An aspartate on a helix, with leucine and isoleucine side chains close by and a glycine next door, was the most distinctive residue of this site on a histidine kinase-like protein from Saccharothrix. The binder facing it was a nanobody. None of these nanobodies was made or tested, and all structures and binding effects are predictions.

Target sequence: MYSERHPRDPARGHDTVVLVMEDHDCPPGPEVASWLRNRVDGRSDRDALRVGVVVGELLDNAWRHGGPPYVLELTTDAWTGTVTVRVRDHTPRHAARWRLGAGLLIVDGLVEQWGVVSAAANTTVWAKVRFDD

Starting nanobody: QVQLQESGGGLVQPGGSLRLSCAASGSTSSIILMGWYRQAPGKQRELVAAISSKGNTDYADSVKGRFTISRDNAKNTVYLQMNSLKPEDTAVYYCTARTVSDYEDYWGQGTQVTVSS

Computed backbone of the complex, before any changes:
């Protein structure tokens, strides 16, 4: 089962939700899709699809190339009209070499801004989705 | 609704070069990724090279350093420059495109590349 935290700062217009995936046995799938649907509620179908594609590709990358726990964060910024997707995996030191694969080329083509933050014990891939609405 | 038209295949000697082209038409503004797959007789289709709309690339290990994918966004055309060709590069090469609008993969008809003495 996933754990969830919901910090909120109404004065700044930020809303961050976190899903932690403790097991390596379950590739990203229907449970994550259901969780995500509840967090993109109120967006156009196109914007919801774009966020879903980004989440799916980043989680698939983390699952294929890193280790648990996997941490998915969504930060919605109402001021800028964006959602930042962050996926952290816990990558062993020797697997810290990150490469752009076919899945992440999709993200590269879909969003204006994305990047990788590497630390000794984990790797975070992030992408910023700008809403068209 | 994207259509892909490949060209440039043919017969070439080992060590030679070929340049494949793939022109996209139709709803091309939604294309986020284009690339090339190949399929040799009796084998599964494999990714050769891909390029994003921003020009970032990925290559199969077997072709790194020999093949170069490039893109002309004004013409919606992707090129695969194939140098130092080997007999194991013999295959049907397929152009592909991925769109954001319907999240569909589109495929060309394929072009034969044969590397033989």
């Amino acid at each position: 089962m996933y754990s969830e935290r919901h910090p909120r700062d109404p004065a700044r217009g930020h809303d961050t939700v976190v899903l932690v995936m403790e097991d390596h046995d379950c590739p990203p799938g229907p449970e994550v899709a259901s969780w995500l649907r509840n967090r993109v509620d109120g967006r156009s179908d196109r914007d919801a699809l774009r966020v879903g594609v980004v989440v799916g590709e980043l989680l698939d990358n983390a699952w294929r190339h890193g280790g648990p726990p996997y941490v998915l964060e969504l930060t919605t910024d109402a001021w800028t009209g964006t959602v930042t997707v962050r996926v952290r995996d816990h990558t062993p030191r020797h697997a810290a070499r990150w490469r752009l694969g076919a899945g992440l080329l999709i993200v590269d083509g879909l969003v204006e801004q994305w990047g990788v933050v590497s630390a000794a014990a984990n790797t975070t891939v992030w992408a910023k989705v700008r809403f068209d609405d | 609704q994207v259509q892909l038209q490949e060209s440039g295949g043919g017969l070439v000697q080992p060590g030679g070069s070929l340049r494949l082209s793939c022109a996209a038409s139709g709803s091309t503004s939604s294309i986020i990724l284009m690339g090339w797959y190949r399929q040799a007789p009796g084998k599964q289709r494999e990714l050769v090279a891909a390029i994003s709309s921003k020009g970032n690339t990925d290559y199969a290990d077997s072709v790194k350093g020999r093949f170069t994918i490039s893109r002309d966004n004004a013409k919606n055309t992707v090129y695969l420059q194939m140098n130092s060709l080997k007999p194991e590069d013999t295959a049907v090469y397929y152009c592909t495109a991925r769109t954001v609008s319907d999240y569909e993969d589109y495929w060309g008809q394929g072009t034969q590349v044969t590397v033989s003495s």

Numbering runs sequentially along each chain and follows no antibody scheme. At the start, S52 and N56 in the nanobody's CDR2 hydrogen-bonded to that aspartate, target D108, while K54 bonded to the backbone around it. In CDR1, I32 lay against target G109 and L33 against target L105. In CDR3, V100 met target R50 and L110, and Y103 reached target V53 and E57. Each candidate was made from, and compared with, the best design so far, called the incumbent.

The first candidate was S53R/R98K. S53 only grazed target G109, as R98 did target I106. The prediction was that the pair strengthened binding, and it became the incumbent. R53 packed against target G109 and hydrogen-bonded to its backbone, K98 settled on target I106, and the unchanged K54 gained a salt bridge with target D108. Glycine leaves its backbone accessible, which probably suited the long arginine, although either substitution could have supplied the gain.

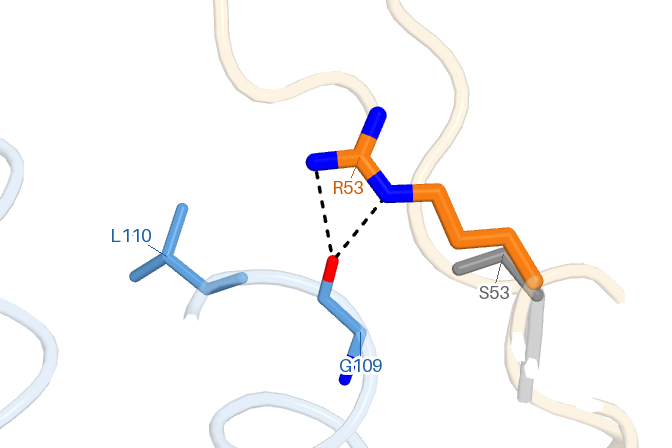
S53R beside target G109 and L110, with the old side chain gray, the new one orange and target residues blue. Throughout, dashed lines are the polar contacts of just the one model drawn; the text goes by what most predictions agree on, which may be fewer bonds.

L33I/Y103W changed the leucine on target L105 and the tyrosine that lay against target L49 and V53 and bonded to E57. This candidate was predicted to bind less tightly than the incumbent and was dropped. Both new residues added contact with target I106, but the hydrogen bond was lost and binder V100 left target R50. The extra nonpolar contact apparently did not repay those losses.

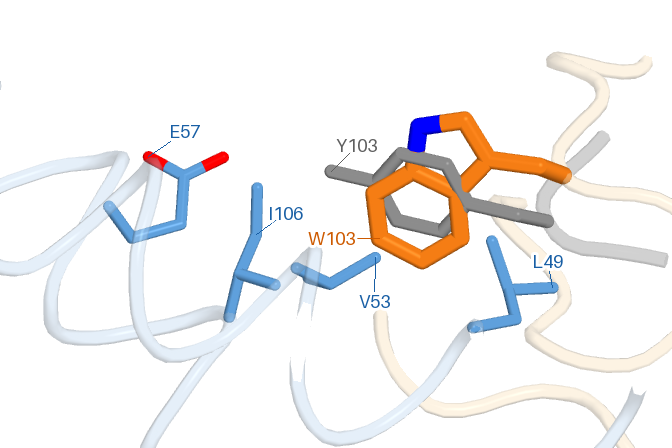
Y103W among target L49, V53, E57 and I106.

In D58T/K98R, the outgoing aspartate bonded to the backbone of target A102, and the lysine rested on target I106. Computed binding stayed about level, so the incumbent remained. T58 bonded to the backbone of target L100 and packed against L105, while R98 scarcely reached target I106 and binder S52 lost its packing on target D108. Gains and losses may have cancelled.

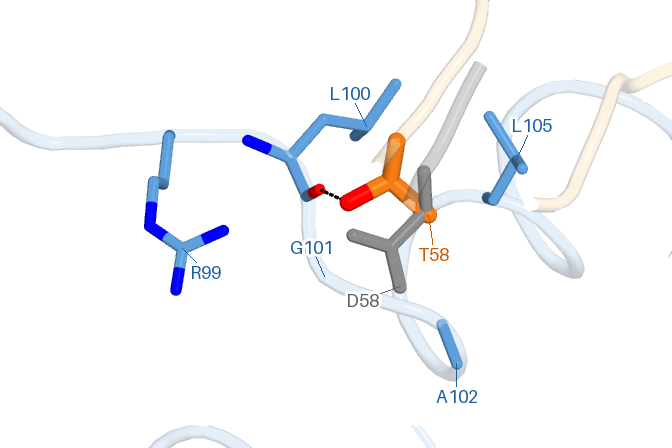
D58T with target R99, L100, G101, A102 and L105.

I51L/R53T replaced an isoleucine that brushed target L105 and the arginine bonded to target G109. The incumbent was expected to remain the better binder. L51 was as peripheral as its predecessor, whereas T53 lost the hydrogen bond and most of the contact. Threonine was probably too short, as serine had seemed to be, though an effect of L51 could not be excluded.

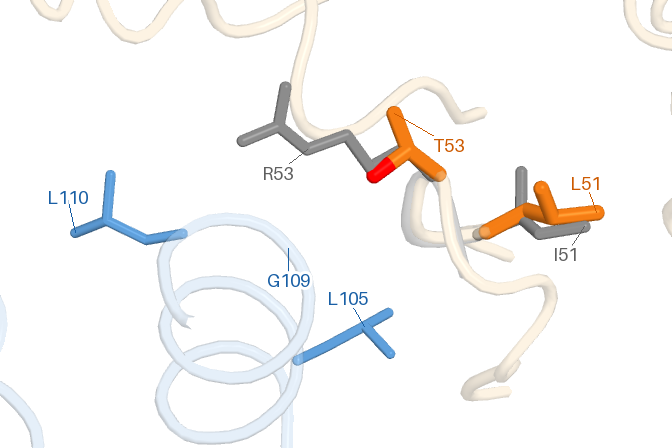
R53T and I51L near target L105, G109 and L110.

Next came L33V/I51Q/T57D/V100T. L33 lay on target L105 and V100 on target R50 and L110, while I51 skimmed target L105 and T57 skimmed target L100 and L105. Together the substitutions were predicted to strengthen binding, and all were carried forward. V33 touched both target L105 and I106, Q51 and D57 stayed marginal, and T100 only grazed target L110. Binder Y103 gained contact with target L110, and binder K64 was no longer close to the like-charged target R99. Better nonpolar fit and less repulsion were plausible causes, but no single substitution could be credited.

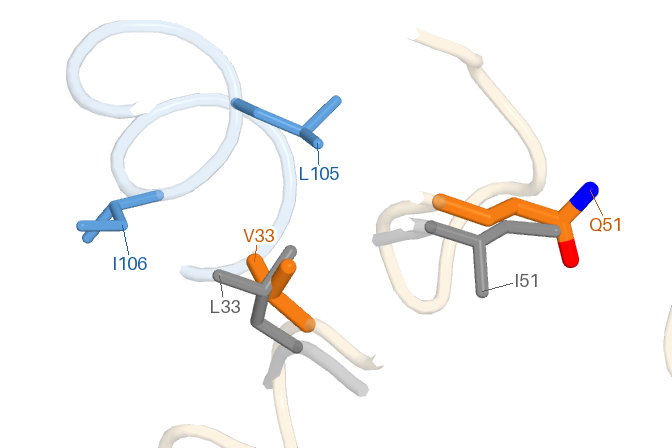
L33V and I51Q beside target L105 and I106.

N56T/Y103S altered an asparagine bonded to target D108 and the tyrosine now covering target L49, V53 and L110. The modelled candidate bound less tightly and was set aside. T56 kept the hydrogen bond and added target L100 and L105, but S103 made no lasting contact, and binder D58 slipped off target G101. Uncovering the nonpolar patch seemed the likeliest cost.

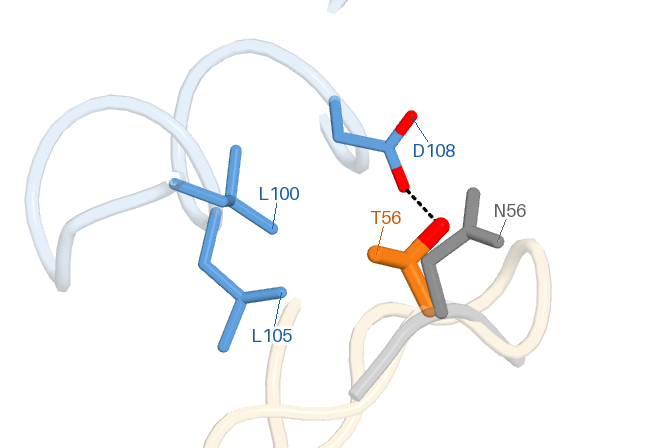
N56T with target L100, L105 and D108.

V33F/D58Y placed aromatic rings where V33 touched target L105 and I106, and where D58 formed a salt bridge with target R99 and both packed against and bonded to target G101. Predicted binding dropped, and the incumbent stood. F33 retained only target L105, Y58 kept only the packing on target G101, and binder K64 again approached target R99. The rings may have been too bulky to fit well enough to offset the lost polar contacts.

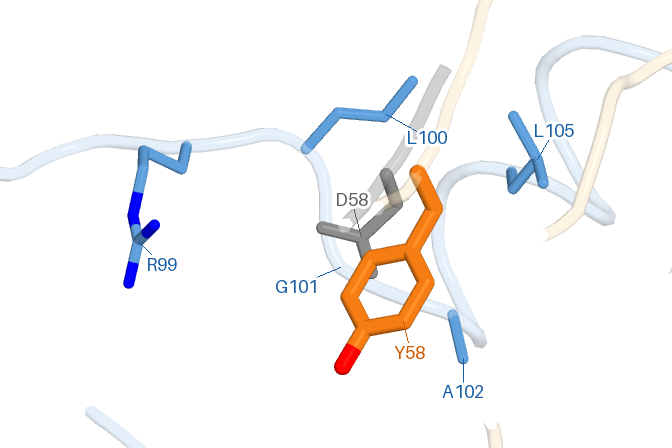
D58Y alongside target R99, L100, G101, A102 and L105.

D58P/Y103L removed the same aspartate from target R99 and G101, along with the tyrosine on target L49, V53 and L110. The incumbent was predicted to be by far the better binder. The candidate could not be placed reliably, so no new contacts could explain the result. Proline restricts the backbone and might have distorted the end of CDR2, while leucine offers less surface than tyrosine.

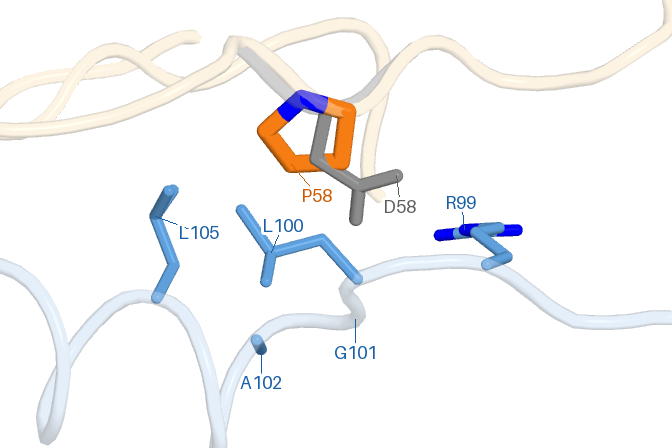
D58P laid onto the earlier design's pose, with target R99, L100, G101, A102 and L105.

In K54N/D57W, the old lysine formed a salt bridge with target D108 and bonded to the backbone of target D108, V111 and E112; D57 merely skirted target L100 and L105. The pair left predicted binding essentially unchanged and was not adopted. N54 kept only the backbone bond to target D108, and W57 remained at the edge. Either the lysine's network was worth less than it looked, or tryptophan compensated in a way the contacts did not show.

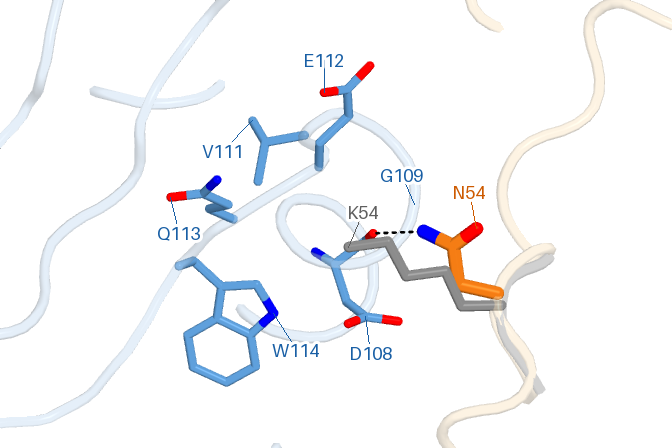
K54N with target D108, G109, V111, E112, Q113 and W114.

D58I/S101D exchanged the aspartate at target R99 and G101 and a serine with no stable target contact. This candidate was predicted to bind more tightly and became the incumbent. I58 packed across target L100, G101, A102 and L105, while D101 just reached target R46. Binder D61, in the framework, took over the salt bridge to target R99. The design thus seemed to gain nonpolar packing without giving up charge pairing, although D101 may also have helped.

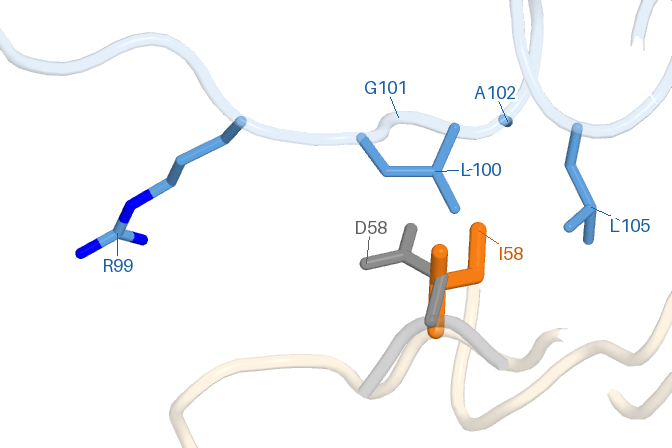
D58I among target R99, L100, G101, A102 and L105.

S52T/D57Y changed a serine that lay against target L105 and D108 and hydrogen-bonded to the latter, plus the aspartate skirting target L100 and L105. Computed binding fell sharply, and no dependable pose emerged. Since position 57 had accepted tryptophan in another pairing, suspicion fell on T52, whose extra methyl group may have crowded a tight spot.

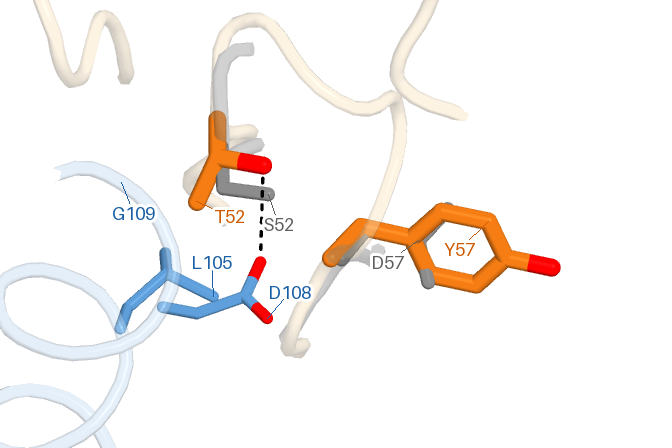
S52T and D57Y near target L105, D108 and G109.

Q51I/K54S/D57T/K98Q reverted two residues that brushed target L105 and replaced the lysines at target D108 and I106. The incumbent was expected to bind much better and was kept. I51 and T57 remained marginal, S54 hydrogen-bonded to target D108 without the salt bridge or the bonds to V111 and E112, and Q98 still lay on target I106. Losing both positive charges may have mattered, but the reversions could also have contributed.

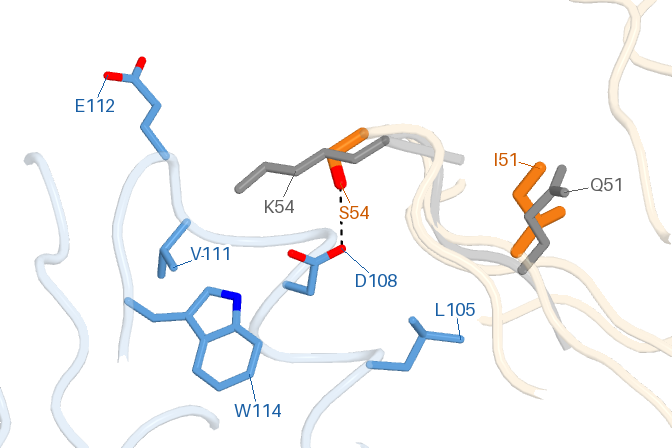
K54S and Q51I with target L105, D108, V111, E112 and W114.

A50Q/S52D enlarged an alanine that grazed target L105 and the serine bonded to target D108. The pair greatly weakened predicted binding and yielded no trustworthy pose. An aspartate at 52 would probably repel target D108, and glutamine might not fit at 50. Together with the threonine candidate, this suggested a need for serine's small size, though neither candidate isolated that position.

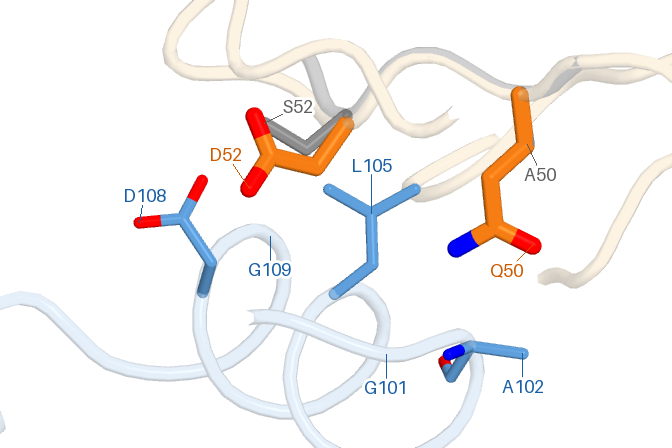
S52D and A50Q laid onto the earlier design's pose, with target G101, A102, L105, D108 and G109.

V33L/K54P/I58Y/D101S spanned all three CDRs. V33 had touched target L105 and I106, K54 the region around target D108, I58 target L100 to A102 and L105, and D101, faintly, target R46. The candidate was predicted to bind far less tightly and was discarded. With no reliable pose, the cause stayed uncertain, but proline cannot donate lysine's hydrogen bonds, and tyrosine at 58 had appeared in a weaker candidate before.

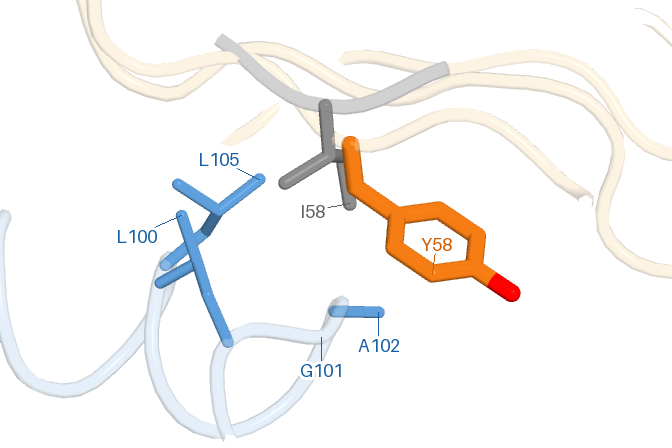
I58Y beside target L100, G101, A102 and L105.

K98R/Y103K replaced the lysine on target I106 and the tyrosine over target L49, V53 and L110. Modelled binding held roughly steady, and the incumbent stayed. R98 packed against target I106, K103 retained target L49, and binder T100 closed onto target L110. Lysine's long hydrocarbon stem, helped by T100, may have stood in for the ring as serine could not.

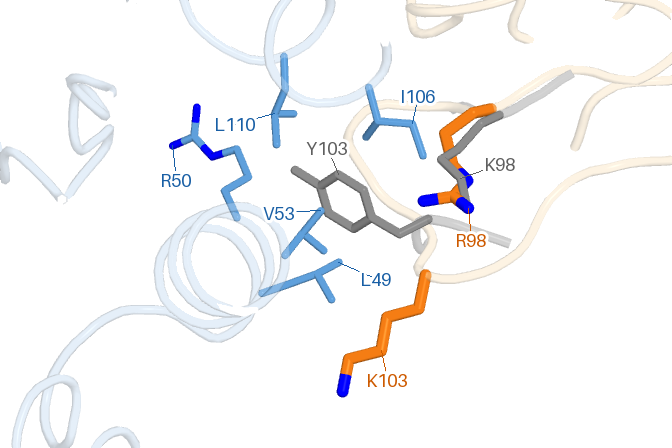
Y103K and K98R with target L49, R50, V53, I106 and L110.

R53Q/K54N/K98I/T100Y replaced the basic residues at target G109, D108 and I106, and the threonine grazing target L110. The incumbent was predicted to be the far stronger binder. Yet Q53 and I98 preserved their predecessors' contacts, Y100 packed against target L110, and N54 kept the same backbone bond as in its earlier, tolerated appearance. The contacts did not explain so large a fall; the loss of positive charge was one possibility.

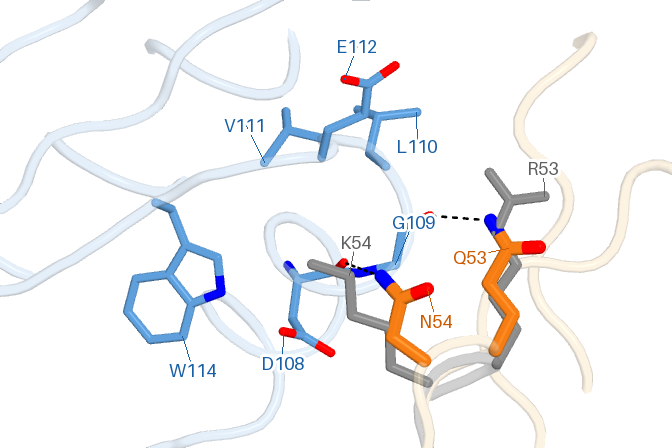
K54N and R53Q with target D108, G109, L110, V111, E112 and W114.

The best design overall was therefore the incumbent established by D58I/S101D. It carried L33V/I51Q/S53R/T57D/D58I/R98K/V100T/S101D and was predicted to bind far better than the starting nanobody, through a confidently modelled interface.

Final nanobody: QVQLQESGGGLVQPGGSLRLSCAASGSTSSIIVMGWYRQAPGKQRELVAAQSRKGNDIYADSVKGRFTISRDNAKNTVYLQMNSLKPEDTAVYYCTAKTTDDYEDYWGQGTQVTVSS

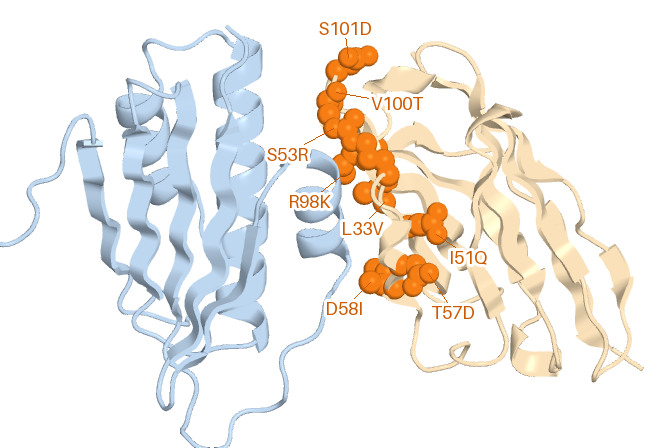
The final complex, with the target pale blue, the binder pale orange and side chains that differ from the start as orange spheres.

The predictions favored a binder that surrounded target D108 with polar groups and covered the nonpolar surface beside it. The polar side called for a small serine at 52, a hydrogen-bonding residue at 56, and a long side chain at 53 to reach the backbone of target G109. Lysine at 54 added a salt bridge, although asparagine was tolerated in one pairing. On the nonpolar side, the favored choices were branched aliphatic residues, with valine at 33 on target L105 and I106 and isoleucine at 58 along target L100 to A102, while binder D61 paired with target R99. Lysine at 98 met target I106, and tyrosine at 103 covered target L49, V53 and L110, though a candidate with lysine there did about as well.

The predictions disfavored candidates with larger or acidic residues at 52, aromatic rings at 33 or 58, proline in CDR2, serine, leucine or tryptophan at 103, or several positive charges removed at once from 53, 54 and 98. Because substitutions always came in groups, each of these preferences remained an inference from the combinations tried.